Q: The target is a segment of centrosome-associated protein 350: GSSGSSGVEHEQQVTESPSLASVPTADELFDFHIGDRVLIGNVQPGILRFKGETSFAKGFWAGVELDKPEGNNNGTYDGIAYFECKEKHGIFAPPQKISHIPENFDDYVDINEDEDSGPSSG

The starting binder is a nanobody, numbered sequentially along its chain: QVQLQESGGGLVQAGDSLRLSCAASGRISSSYAMGWFRQAPGKEREFVAASGWSTYYADSVKGRFTISRNNAKNTVYLQMNSLKPEDTAVYYCVADRDSDAFYIVGDTVIDYWGQGTQVTVSS

How does it sit on the target?

A: Mostly through CDR3. Binder residues Ala101, Tyr103, Ile104 and Val105 cover an aromatic patch formed by the target's Phe56, Trp61, Tyr77 and Phe92. The binder's Asp96, Asp98 and Asp111 form salt bridges with target Lys97, while framework Glu44 pairs with target Lys88. All structures and outcomes here are computed, not measured.

Q: The first round is p.Ile104Trp + p.Thr108Val + p.Val109Phe, in CDR3. Ile104 lies on the aromatic patch, Thr108 touches target Glu70 and Ile91, and Val109 meets target Ile40 and Lys97. Is this harmful or helpful?

A: Harmful, the predictions suggest. No reliable pose emerges, and the starting design remains the parent. The added bulk may crowd the interface, but no single replacement can be blamed.

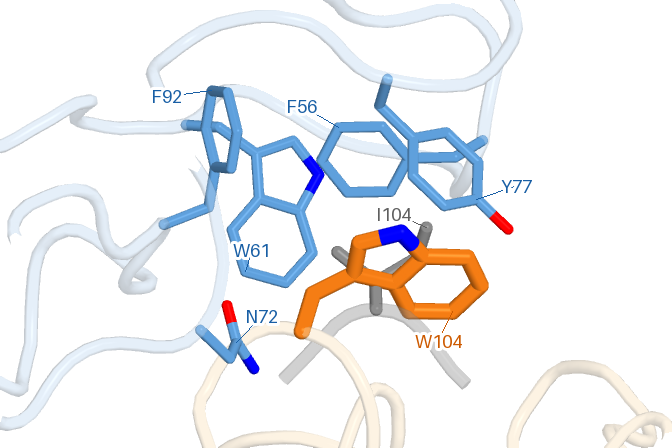
The p.Ile104Trp site, with the old side chain gray, the new one orange, and target Phe56, Trp61, Asn72, Tyr77 and Phe92 blue. In every panel, a dashed line is a polar contact in that particular model; the text goes by what most predictions agree on, which may be fewer bonds.

Q: Binder Tyr103 hydrogen-bonds to the backbone of target Phe56 and rests against target Tyr77. With p.Tyr103Ile, is binding stronger or weaker?

A: Much weaker, as predicted, with no dependable placement. A branched aliphatic side chain probably substitutes poorly for a flat ring beside these aromatics.

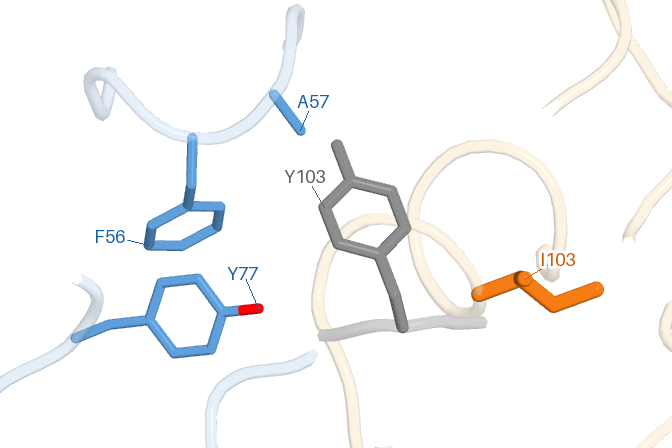
The p.Tyr103Ile variant laid onto the parent's pose, with target Phe56, Ala57 and Tyr77.

Q: Gly52, in CDR2, has no lasting contact with the target. How does p.Gly52Leu compare with the parent?

A: It probably falls far short, and its pose is uncertain. Contacts don't explain this; perhaps the nanobody needs glycine's small size or flexibility there.

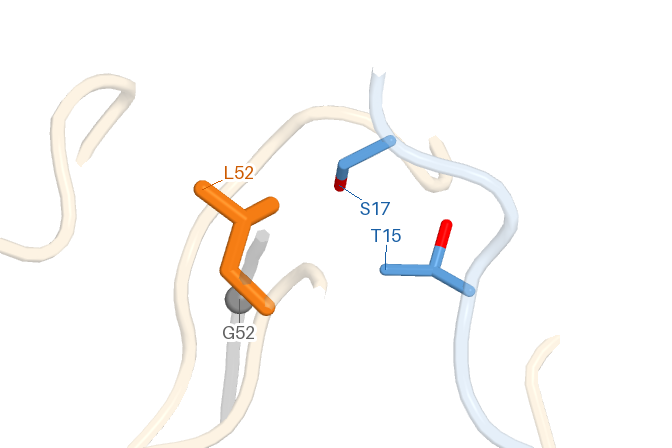
The p.Gly52Leu variant laid onto the parent's pose, with target Thr15 and Ser17.

Q: Binder Val105 leans on target Trp61, and its backbone hydrogen-bonds to target Asn72. Should we expect p.Val105Ile to improve the binder?

A: Yes, improvement is expected, and this becomes the parent. Ile105 stays against Trp61, where its extra carbon may fill space better. The pose shifts, however, giving up that Asn72 bond, Ile104's contact with target Phe92, and Thr108's hold on target Glu70 and Ile91, so contacts alone don't account for the gain.

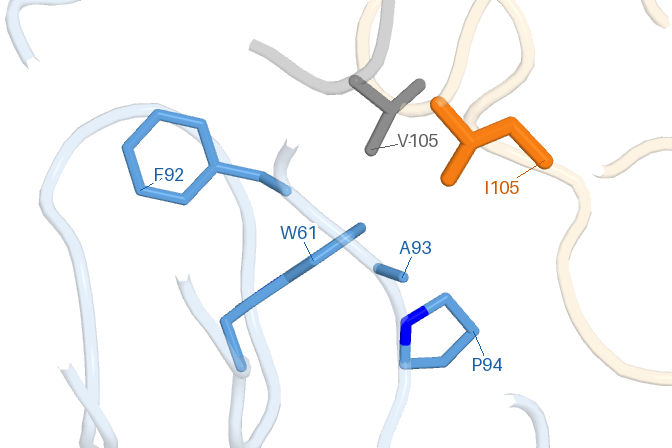
The p.Val105Ile site, with target Trp61, Phe92, Ala93 and Pro94.

Q: Binder Thr108 now only grazes target Gln44, Glu70 and Ile91. Would binding suffer with p.Thr108His?

A: Yes, it is predicted to suffer badly, and no trustworthy pose results. Histidine's polar ring may be poorly matched to this spot, though such light contacts leave the cause unclear.

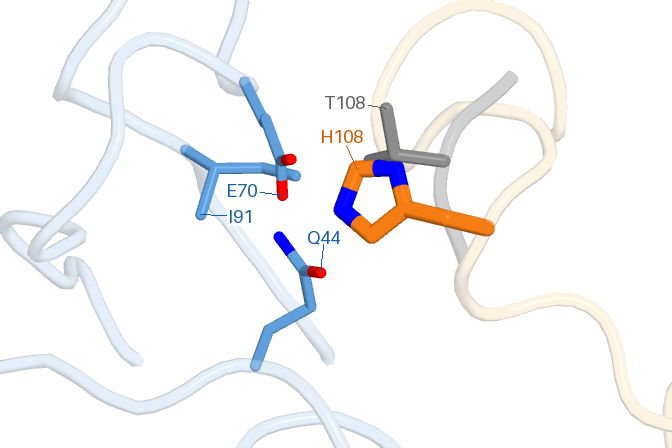
The p.Thr108His site, with target Gln44, Glu70 and Ile91.

Q: Is p.Thr108Asn, at that same lightly engaged position, harmful or helpful?

A: Neither, apparently, so the parent keeps threonine. In the model, Asn108 hydrogen-bonds to the backbone of target Glu70 and touches target Ile91, while binder Val109 gains packing against target Lys97. The cost of stripping water from the amide may cancel those gains.

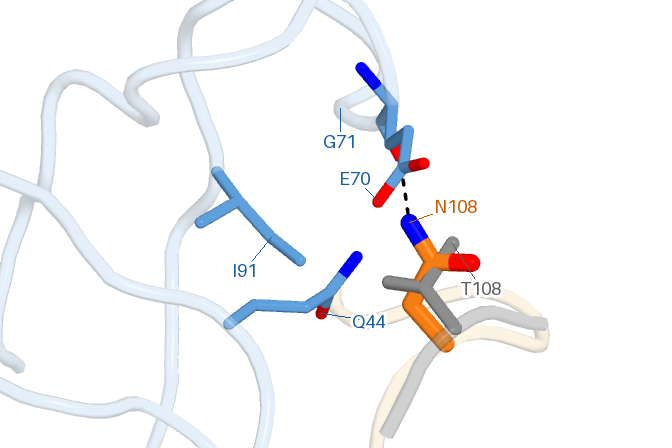
The p.Thr108Asn site, with target Gln44, Glu70, Gly71 and Ile91.

Q: Binder Tyr103 still bonds to the backbone of target Phe56. Does p.Tyr103Thr make binding stronger or weaker?

A: Weaker, by prediction, and the variant cannot be placed reliably. Threonine keeps a hydroxyl but likely lacks the reach and broad surface of the ring.

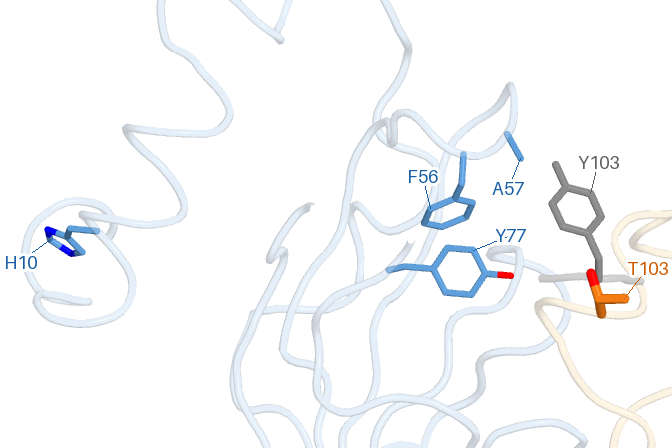
The p.Tyr103Thr site, with target His10, Phe56, Ala57 and Tyr77.

Q: Asp96, in CDR3, forms a salt bridge with target Lys97. How does p.Asp96Asn measure up to the parent?

A: It probably does far worse, with no convincing pose. Asparagine is similar in shape but neutral, which suggests that the negative charge is what counts beside this lysine.

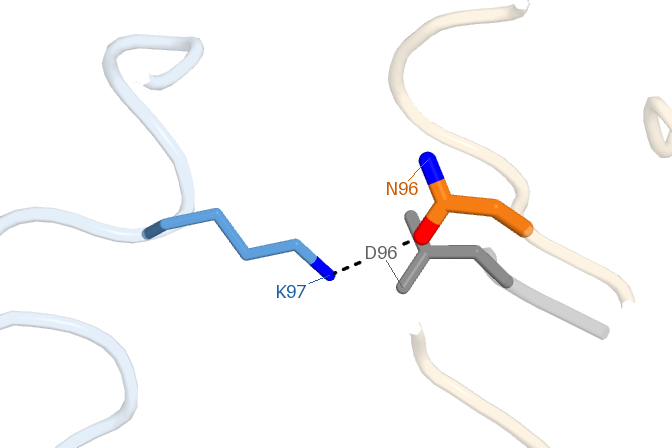
The p.Asp96Asn site, with target Lys97.

Q: Gly106, in CDR3, just brushes target Asn72. If we introduced p.Gly106Pro, should the binder improve?

A: Yes, a gain is expected, and the proline joins Ile105 in the parent. Pro106 sits against target Ile91 and binder Val109 gains packing against target Lys97, although binder Glu44 loses its bridge to target Lys88. Proline may stiffen the loop in a useful shape while adding nonpolar surface.

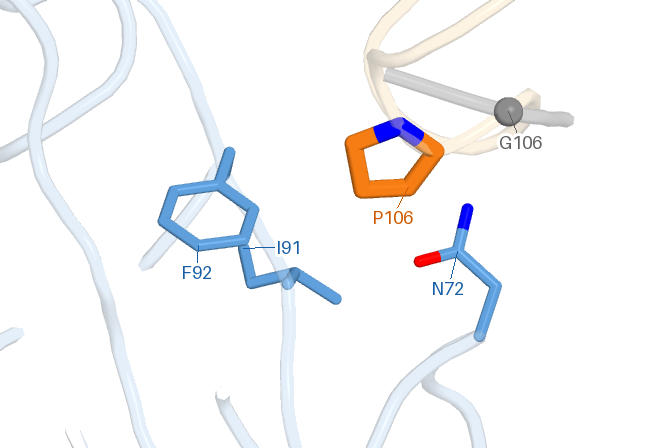
The p.Gly106Pro site, with target Asn72, Ile91 and Phe92.

Q: Binder Ile104 nestles against target Phe56 and Tyr77, with a backbone hydrogen bond to target Asn72. Would p.Ile104Asn hurt binding?

A: Yes, predicted binding drops sharply, and the pose becomes doubtful. A polar amide probably cannot replace the hydrophobic surface that isoleucine offers these rings.

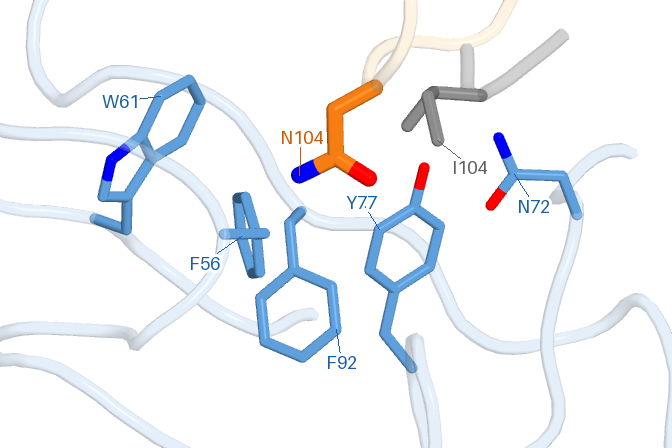
The p.Ile104Asn site, with target Phe56, Trp61, Asn72, Tyr77 and Phe92.

Q: Binder Val109 touches target Ile40 and Lys97, and its backbone hydrogen-bonds to that lysine. Is p.Val109Trp harmful or helpful?

A: Very harmful, by the predictions. Trp109 keeps both neighbors, reaches target Ile91 and Ala93, and hydrogen-bonds to target Gln44. But the pose shifts, and Lys97 loses the backbone bond, its salt bridges to binder Asp96 and Asp111, and its packing with binder Asp98. The large ring seems to win local contacts at the expense of the charged cluster.

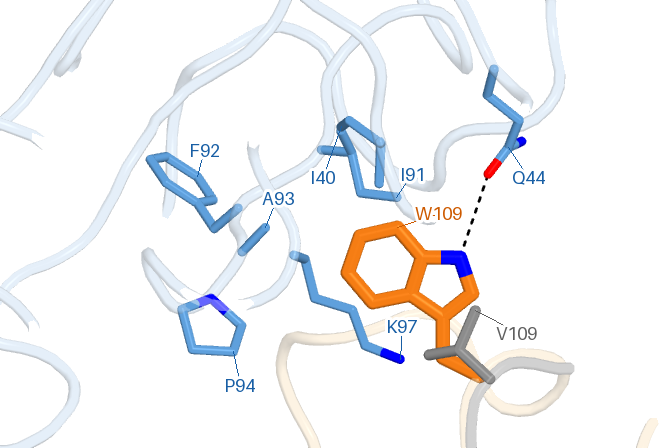
The p.Val109Trp site, with the parent laid onto the new pose near target Ile40, Gln44, Ile91, Ala93 and Lys97.

Q: Ala101, in CDR3, lies against target Trp61. Which word fits binding after p.Ala101Trp, stronger or weaker?

A: Weaker, by a wide computed margin, and without a credible pose. A space that suits a methyl group probably cannot take an indole ring.

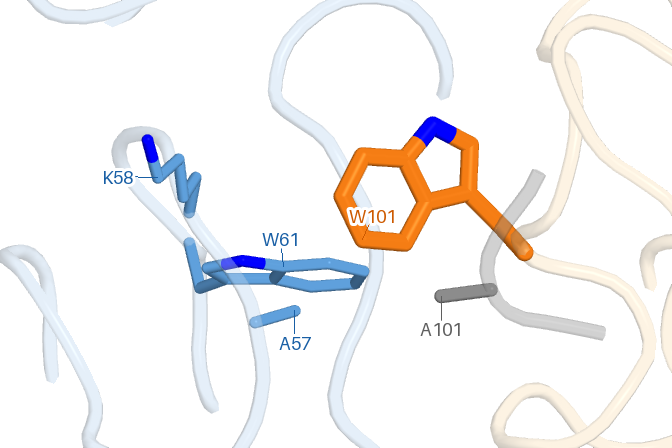
The p.Ala101Trp site, with target Ala57, Lys58 and Trp61.

Q: Binder Ile105 also rests on target Trp61. How does p.Ile105Thr fare against the parent?

A: It probably underperforms badly, and its placement is unresolved. Threonine resembles the original valine in shape but carries a hydroxyl, so polarity, along with lost bulk, is a plausible cause.

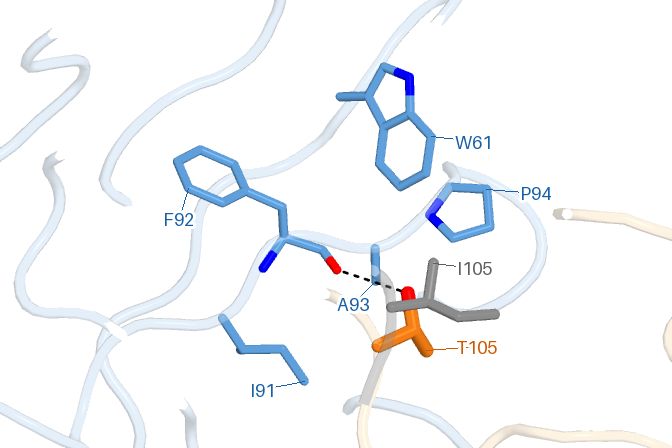
The p.Ile105Thr site, with target Trp61, Ile91, Phe92, Ala93 and Pro94.

Q: Binder Tyr103 retains its hydrogen bond to the backbone of target Phe56. Should we expect improvement from p.Tyr103Phe?

A: Yes, the prediction improves, and this variant becomes the parent. The hydrogen bond goes, the pose shifts, and Phe103 settles against target Phe56 and Tyr77. Given the declines with isoleucine and threonine, the ring appears to be what matters, and it may pack more freely without the hydroxyl.

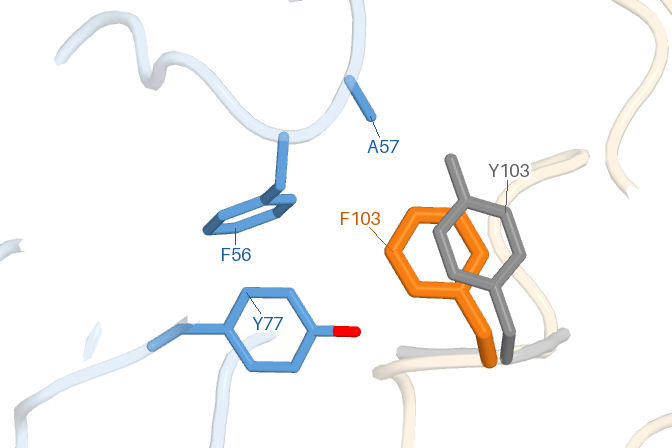
The p.Tyr103Phe site, with target Phe56, Ala57 and Tyr77.

Q: This round combines p.Trp53Asp + p.Arg97Glu + p.Thr108Trp. The binder's Trp53, in CDR2, and Arg97, in CDR3, make no persistent target contact, while Thr108 now hydrogen-bonds to target Gln44. Would binding suffer?

A: No, it is predicted to improve, and all three are carried forward. In a shifted pose, Trp108 spreads across target Ile40, Val43, Gln44 and Leu66 and hydrogen-bonds to the backbone of target Glu70. Binder Asp53 and Glu97 have no steady target partners. Covering that largely nonpolar patch may help, but the other replacements make the binder more negative and could affect its loops, so none earns the credit alone.

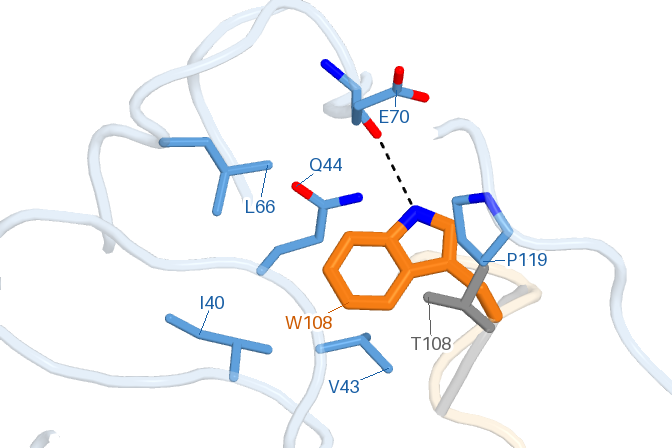
The p.Thr108Trp site, with target Ile40, Val43, Gln44, Leu66 and Glu70.

Q: Which design is best overall?

A: The one carrying p.Trp53Asp + p.Arg97Glu + p.Tyr103Phe + p.Val105Ile + p.Gly106Pro + p.Thr108Trp. It is predicted to be far better than the start, with a confidently modelled interface.

Its sequence is: QVQLQESGGGLVQAGDSLRLSCAASGRISSSYAMGWFRQAPGKEREFVAASGDSTYYADSVKGRFTISRNNAKNTVYLQMNSLKPEDTAVYYCVADEDSDAFFIIPDWVIDYWGQGTQVTVSS

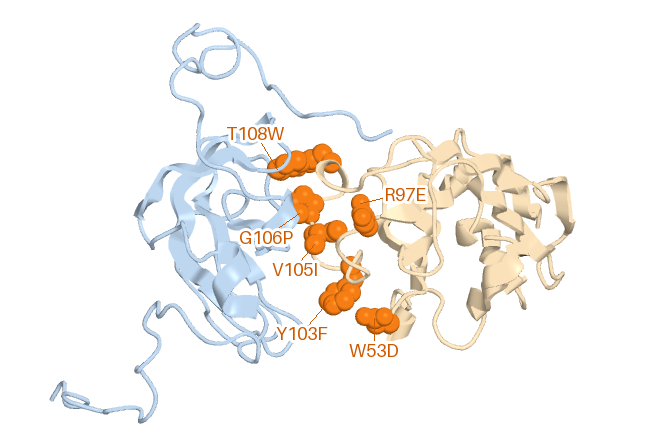
The whole final complex, with the target pale blue, the binder pale orange, and side chains that differ from the start as orange spheres.

Q: What does this target want from a binder?

A: The predictions favor a CDR3 that combines negative charge with closely fitted nonpolar side chains. Binder Asp96, Asp98 and Asp111 surround target Lys97, with a compact Val109 alongside. The target's aromatic patch is best met by a small residue at binder position 101, phenylalanine at 103, and isoleucines at 104 and 105. Proline is favored at 106, as is tryptophan at 108, at least together with binder Asp53 and Glu97.

On the binder, they argue against neutralizing Asp96, removing the ring at 103, placing polar side chains at 104 or 105, and putting tryptophan at 101 or 109. Leucine at 52 and histidine at 108 also fare poorly. Extra contacts do not appear worth having if they disturb the salt bridges around target Lys97.